The target is an archaeal NFACT RNA-binding domain-containing protein.

Target sequence: MKFREILTDRGTIIFAGRNARNNEELVKQARKEEEVFHTDAPGSPFVNIKGKVCREDLKKAAIFCAAYSKDWKKNKSDIVVHRFKGKDIYKDTGMKIGTFGVKKLKSIKVKKKDIQEFLKRWEVI

Starting nanobody, numbered sequentially along the chain: EVQLVESGGGLVQPGGSLRLSCAASGFTLSEYLMSWVRQAPGKGLEWIGRIDDGGFTHYNPSLKSLVTISRDNSKNTLYLQMNSLRAEDTATYYCARLDVILGDGGWNDLAGLKYWGQGTTVTVSS

Folding the sequences together gives this model.
Amino acid sequence: MKFREILTDRGTIIFAGRNARNNEELVKQARKEEEVFHTDAPGSPFVNIKGKVCREDLKKAAIFCAAYSKDWKKNKSDIVVHRFKGKDIYKDTGMKIGTFGVKKLKSIKVKKKDIQEFLKRWEVI
Amino acid sequence: EVQLVESGGGLVQPGGSLRLSCAASGFTLSEYLMSWVRQAPGKGLEWIGRIDDGGFTHYNPSLKSLVTISRDNSKNTLYLQMNSLRAEDTATYYCARLDVILGDGGWNDLAGLKYWGQGTTVTVSS
Repeated sequence: MKFREILTDRGTIIFAGRNARNNEELVKQARKEEEVFHTDAPGSPFVNIKGKVCREDLKKAAIFCAAYSKDWKKNKSDIVVHRFKGKDIYKDTGMKIGTFGVKKLKSIKVKKKDIQEFLKRWEVI
Repeated sequence: EVQLVESGGGLVQPGGSLRLSCAASGFTLSEYLMSWVRQAPGKGLEWIGRIDDGGFTHYNPSLKSLVTISRDNSKNTLYLQMNSLRAEDTATYYCARLDVILGDGGWNDLAGLKYWGQGTTVTVSS
């Protein structure tokens, strides 16, 4: 199953998982030093930026994560998105498919307006 | 070795305010996810909120208006400010290093018990 994908203007690839099984595949291929994102609420894609990142890539990845989340679908409001490294993700025996533990993270509030603008770009074209 | 020591609990009247402290030793507090949780007598654990290594705070929606988490990096100390206290806020309060569980399943506030303090008891009574 293929990930959702954005190619930024700089040529940076950003992947997003489509479902729980696809999120497993996404996390498995994320490199230890690469950025990964997930909303604070359940039902989010995991999002991975491939390779070297800039500040605009981080913002775009966080918005991408929020835009395809159940939290956005349900609430249409500002969304808290967590940012962490591949090396800080772990999977214990007994965790459900698409569920992971994260040892260290930073959080970003993604504004409703930015999510709406992101979705208009993809919906029109 | 990692130690967390809560303090500042006691008896307080309804409507009162209280600030709890959590002194950390054996690690730099600001480098980790730090949480406050509480347990009322005869009840399960309730997550209050967290502060991440970047200083972003996130709160239990039901408690958001009543609590503020902060820290003082020079003292390696975490704080919980509580306002407008009610009888139902009577509990033992703990600070902890907790991992976050993310995914499609239900979020579990108890996931990954790492390090907990002994707790400090707050009693809200007339």

All structures here are computed, so every effect on binding is a prediction rather than a measurement.

## Gly106Tyr

Predicted binding is essentially unchanged by Gly106Tyr in the binder's CDR3. Neither glycine nor tyrosine keeps a lasting contact with the target, so the added ring apparently finds no partner. The starting design remains the baseline, the best design so far, against which each mutant is compared.

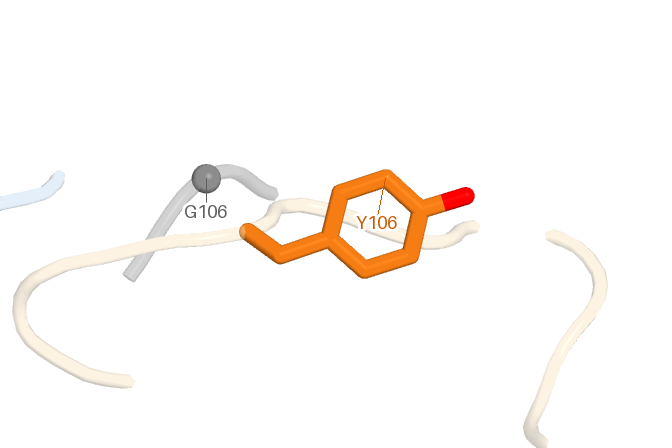
Gly106Tyr, with the old side chain gray and the new one orange; target residues, blue in these close-ups, are here too distant to be drawn. Throughout, dashed lines are the polar contacts of just the one model drawn; the text goes by what most predictions agree on, which may be fewer bonds.

## Tyr32Glu

Tyr32Glu, in CDR1, is computed to be favorable. The tyrosine rests against target Lys104, whereas the glutamate only grazes it. Contacts appear elsewhere: binder Leu33 meets target Lys104, binder Asp52 meets target Leu105, and binder Arg50 hydrogen-bonds to target His82. The benefit may reflect this closer seating, along with a negative charge near a lysine-rich stretch. Glu32 joins the baseline.

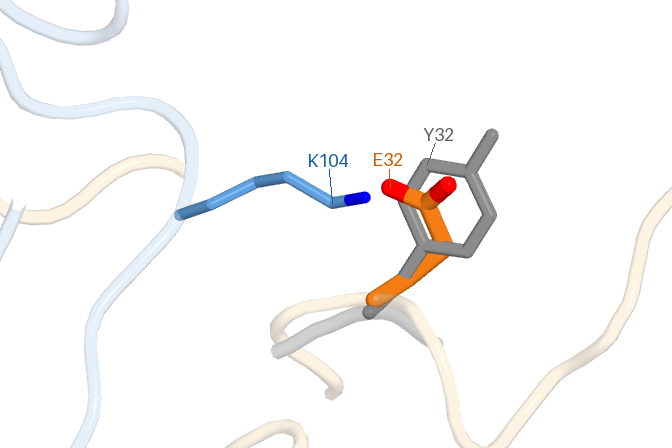
Tyr32Glu beside target Lys104.

## Gly54Ala

For Gly54Ala in CDR2, the predicted effect is negative. Glycine brushes target Lys106, while alanine holds no persistent contact. Binder Asp52 also loses its packing against target Leu105 and Lys106, as does binder Leu33 against target Lys104. The loop may depend on glycine's small size or backbone freedom, and Gly54 stays.

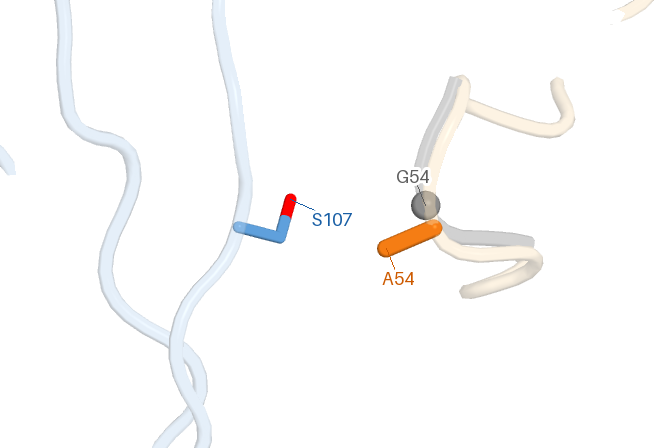
Gly54Ala near target Ser107, with the old binder superimposed on the new pose.

## Asp53Ile

Predicted binding is improved by Asp53Ile in CDR2. In the baseline, the aspartate simply lies against target Lys106. Isoleucine keeps that contact and adds both packing and a backbone-to-backbone hydrogen bond with target Leu105. A branched hydrocarbon plausibly suits the leucine and the nonpolar stem of the lysine, helping the main chains pair. Ile53 is carried forward.

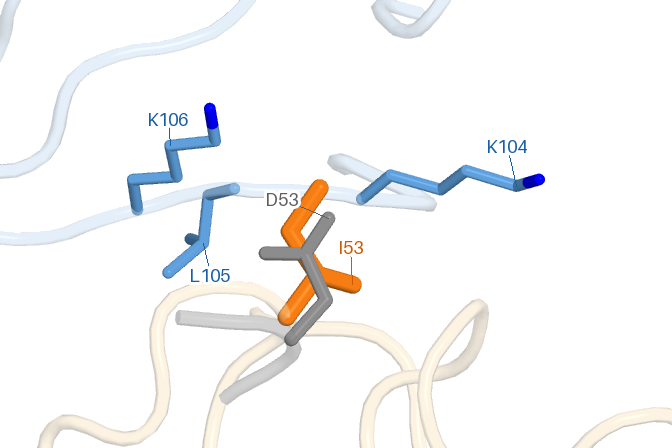
Asp53Ile with target Lys104, Leu105 and Lys106.

## Phe56Glu

The CDR2 mutation Phe56Glu is computed to be strongly unfavorable. The phenyl ring covers target Val80 and Ser107, but glutamate retains only a glancing contact with the serine. Binder Asp52 also loses packing with target Lys106, and binder Ile53 with target Leu105 and Lys106. A carboxylate is probably a poor substitute for a ring over valine. The baseline keeps Phe56.

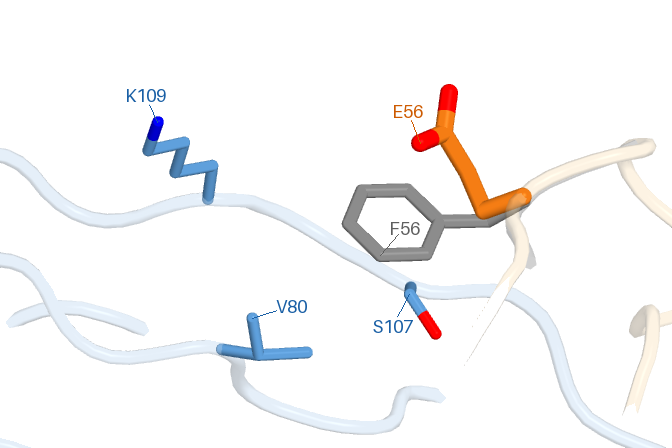
Phe56Glu with target Val80, Ser107 and Lys109.

## Asp104Gln

Asp104Gln, in CDR3, leaves predicted binding about the same. Aspartate lies against target Lys96 and hydrogen-bonds through its backbone to target Thr99. Glutamine exchanges these for a contact with target Ala20, which suggests either an even trade or contacts of little weight. The mutation is not adopted.

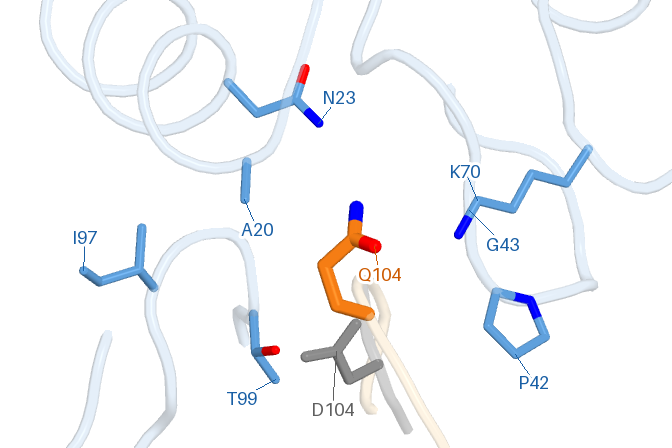
Asp104Gln with target Ala20, Asn23, Pro42, Gly43, Lys70, Ile97 and Thr99.

## Asp104Leu

At the same position, Asp104Leu is computed to be neutral. Leucine preserves the contact with target Lys96 but lacks the hydrogen bond to target Thr99. With acidic, amide and hydrocarbon side chains faring alike, neither that bond nor the charge appears essential. Asp104 remains.

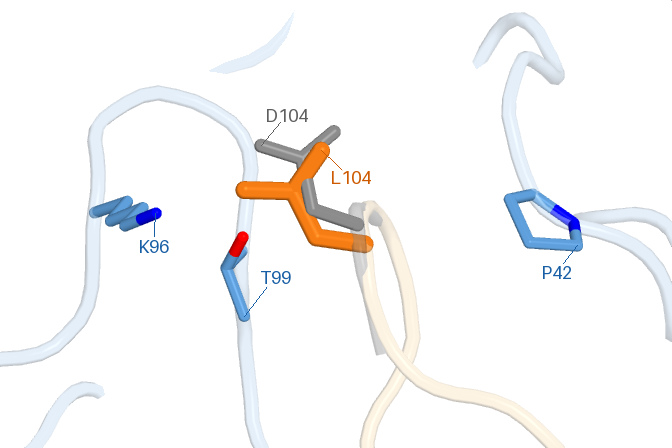
Asp104Leu with target Pro42, Lys96 and Thr99.

## Val100Ile

Predicted binding is reduced by Val100Ile in CDR3. Both residues form a main-chain hydrogen bond with target Val102 and sit against target Leu105, so the contacts do not explain the loss. There may be little room for an extra carbon beside the paired backbones. The binder keeps Val100.

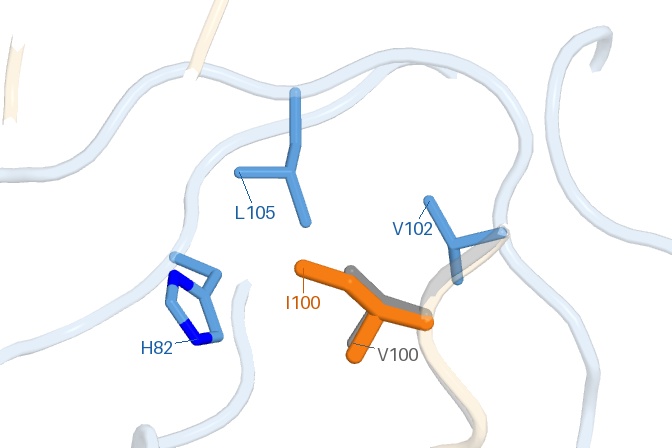
Val100Ile with target His82, Val102 and Leu105.

## Leu33Gln

The predicted effect of Leu33Gln in CDR1 is negative. Leucine nestles against target Lys103, Lys104 and Leu105. Glutamine still meets the lysines and hydrogen-bonds to the target backbone at Val102, Lys103 and Leu105, but gives up packing with that leucine. The new bonds probably fail to repay the lost nonpolar contact and the cost of stripping water from an amide. The baseline stands.

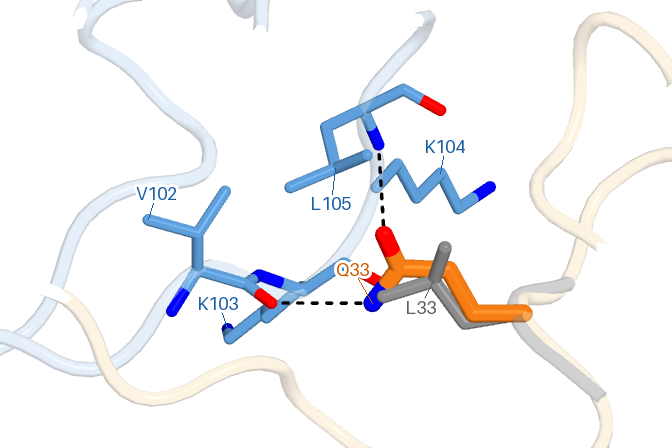
Leu33Gln with target Val102, Lys103, Lys104 and Leu105.

## Asp52Ser

With Asp52Ser in CDR2, predicted binding is sharply reduced. Aspartate contacts target Leu105 and Lys106 and hydrogen-bonds to both the backbone and side chain of target Ser107. Serine scarcely reaches target Leu105 and Ser107. Binder Ile53 also loses its backbone bond, and binder Leu33 its packing against target Lys103 and Lys104.

A new hydrogen bond from binder Gly103 to target His38 and a contact between binder Trp107 and target Asp40 do not compensate. Asp52 seems to anchor its neighbors along this segment of the target, and it is retained.

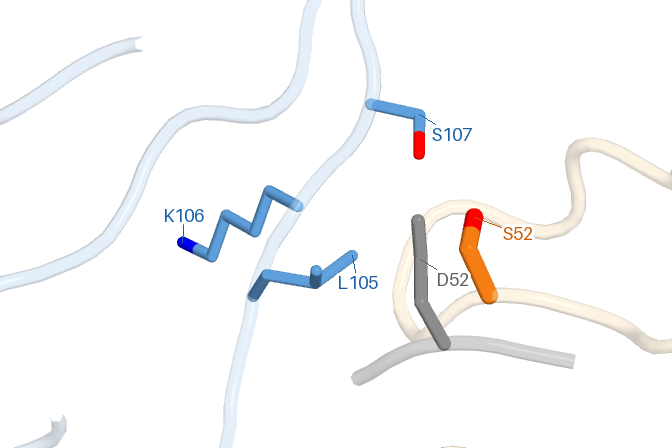
Asp52Ser with target Leu105, Lys106 and Ser107.

## Leu102His

Leu102His, in CDR3, is computed to be unfavorable. Leucine sits among target His38, His82, Phe84 and Val102, its backbone bonded to that of target Phe100. Histidine keeps most of this, exchanges target Phe84 for Phe46, and adds a hydrogen bond to target His82. Meanwhile, the packing of binder Ile53 shifts from target Leu105 to Lys104. This largely aromatic pocket appears to prefer an aliphatic occupant to a polar ring, and Leu102 stays.

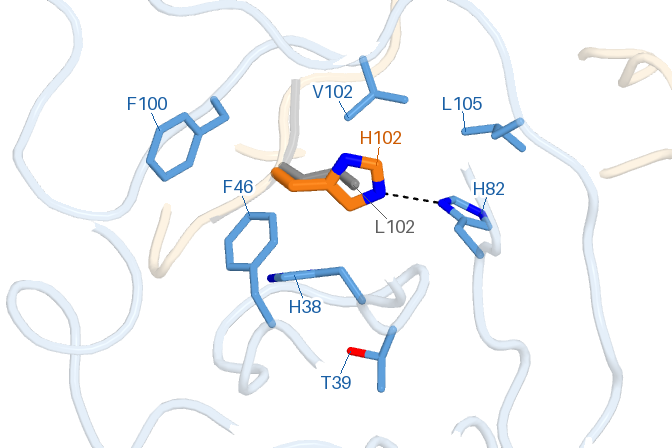
Leu102His with target His38, Thr39, Phe46, His82, Phe100, Val102 and Leu105.

## Leu33Ile, His58Lys and Gly105Glu

This mutant combines Leu33Ile in CDR1, His58Lys in CDR2 and Gly105Glu in CDR3, and the predicted effect is positive. Binder Ile33 touches target Lys103, Lys104 and Leu105, as leucine does. At position 58, histidine's hydrogen bond to target Ser107 gives way to packing and a salt bridge between lysine and target Asp40. Where binder Gly105 only skims target Thr99, glutamate forms a salt bridge with target Lys96.

The new charge pairs offer a plausible explanation, but no mutation is tested alone, so none can be credited individually. All three enter the baseline.

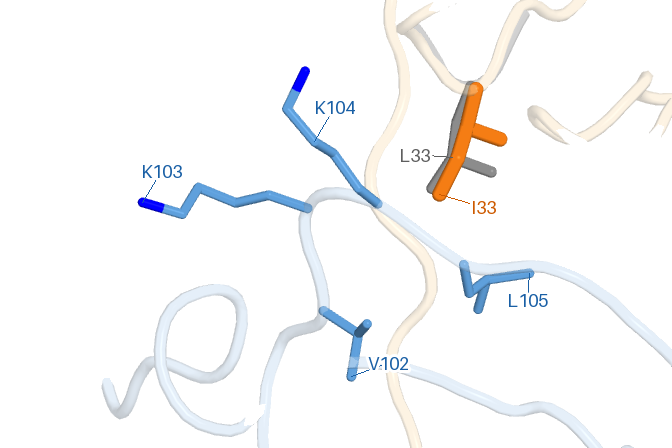
Leu33Ile with target Val102, Lys103, Lys104 and Leu105.

## Ile53Phe

Ile53Phe in CDR2 reduces predicted binding. Phenylalanine maintains the backbone bond with target Leu105 and the contact with target Lys106, but not isoleucine's contact with target Lys104. That lysine also loses a backbone hydrogen bond from binder Glu31 and a salt bridge with binder Glu32, both present in this baseline. Nonpolar character alone seems insufficient, perhaps because the ring disturbs the arrangement around the lysine. Ile53 is kept.

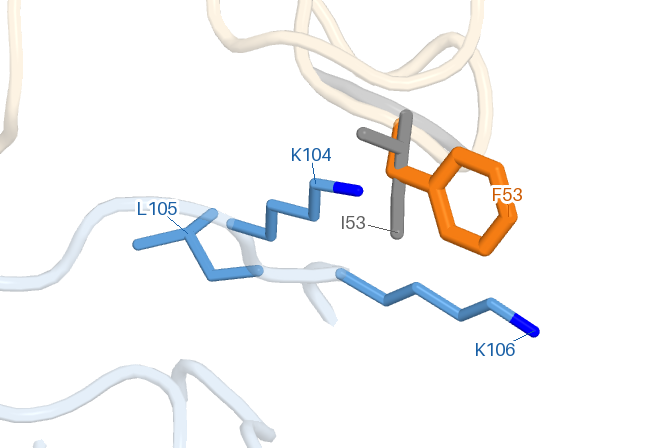
Ile53Phe with target Lys104, Leu105 and Lys106.

## Ile101Pro

In CDR3, Ile101Pro has a negative predicted effect. Isoleucine lightly touches target Tyr90, Met95, Thr99, Phe100 and Gly101, and proline reaches only the last two. Binder Asp99 loses packing with target Val102, although binder Glu105 gains some with target Lys96. Proline may strain a segment in which both neighbors make main-chain bonds to the target. The baseline retains Ile101.

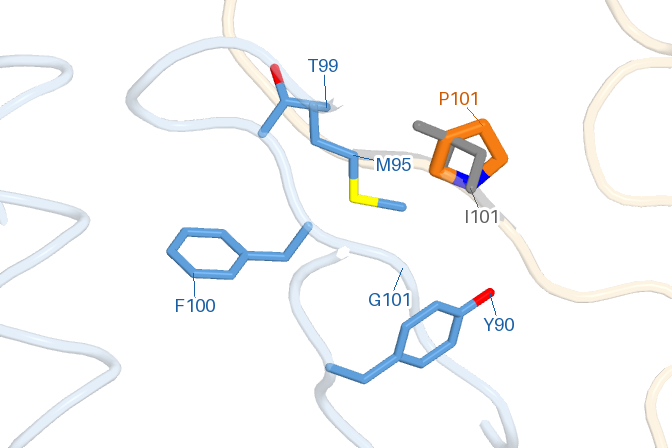
Ile101Pro with target Tyr90, Met95, Thr99, Phe100 and Gly101.

## Phe56Glu on the current baseline

Made in this newer background, Phe56Glu is computed to be unfavorable. Glutamate now rests against target Ser107 but still lacks the ring's contact with target Val80. The penalty is smaller than before, possibly because neighboring contacts survive. Both comparisons point to the value of covering the valine, and Phe56 stays.

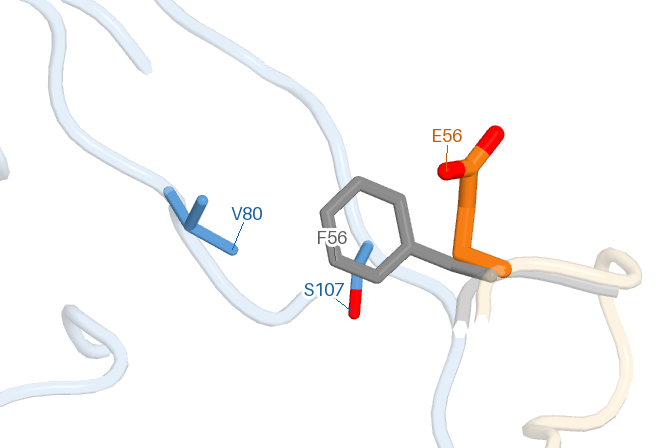
Phe56Glu with target Val80 and Ser107.

## Ile33Trp, Asp99Lys and Ile101Phe

When Ile33Trp in CDR1 is combined with Asp99Lys and Ile101Phe in CDR3, predicted binding is greatly reduced. In the baseline, binder Ile33 lies along target Lys103 to Leu105, and binder Ile101 makes only light contacts. Binder Asp99 hydrogen-bonds to target Tyr90 and contacts target Tyr90, Val102 and Lys103.

The mutant cannot be placed reliably on the target, so its contacts are unknown. Added bulk and a positive charge near target lysines could both contribute, but the effects cannot be separated. None of these mutations is carried forward.

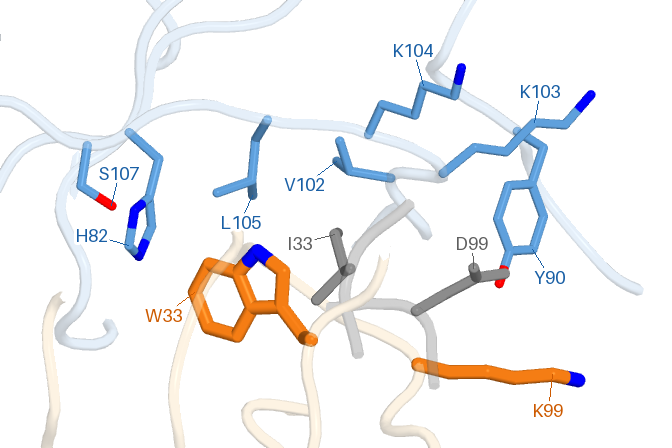
Ile33Trp and Asp99Lys with target His82, Tyr90, Val102, Lys103, Lys104, Leu105 and Ser107.

## What the target asks of a binder

The best design overall carries Tyr32Glu, Leu33Ile, Asp53Ile, His58Lys and Gly105Glu. Its predicted binding is greatly improved over the start, and its interface is modeled with confidence.

Final sequence: EVQLVESGGGLVQPGGSLRLSCAASGFTLSEEIMSWVRQAPGKGLEWIGRIDIGGFTKYNPSLKSLVTISRDNSKNTLYLQMNSLRAEDTATYYCARLDVILGDEGWNDLAGLKYWGQGTTVTVSS

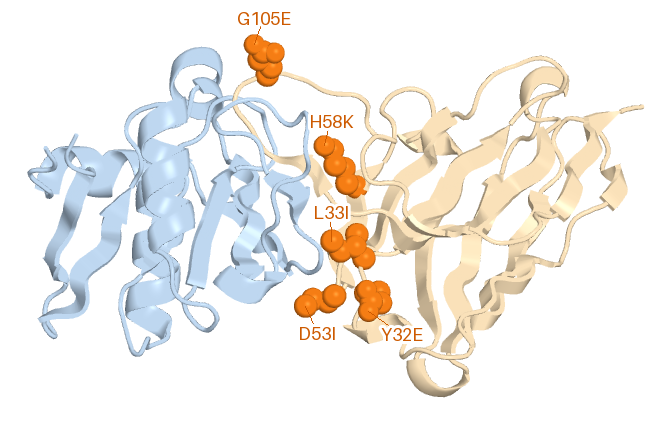
The final complex, with the target pale blue, the binder pale orange and side chains that differ from the start as orange spheres.

The predictions favor a binder that pairs its backbone with the target's: binder residues 53, 100, 102 and 103 bond to target Leu105, Val102, Phe100 and Gly43, respectively. Around these bonds they favor well-fitted nonpolar side chains, namely leucine or isoleucine at binder position 33, isoleucine at 53, phenylalanine at 56, valine at 100 and leucine at 102.

Among polar residues, they strongly favor keeping binder Asp52 against target Ser107, and prefer glutamate to tyrosine at 32, near target Lys104. The best design also sets binder Arg50 and Lys58 against target Asp40, binder Glu105 against target Lys96, and binder Asp99 against target Tyr90, though their separate contributions are untested. Binder positions 104 and 106 tolerate the substitutions tried.

The predictions argue against polar replacements at binder positions 33, 56 and 102, even those that add hydrogen bonds. They also disfavor shortening Asp52, enlarging Ile53, Gly54 or Val100, placing proline at 101, and combining bulky rings at 33 and 101 with a charge reversal at 99.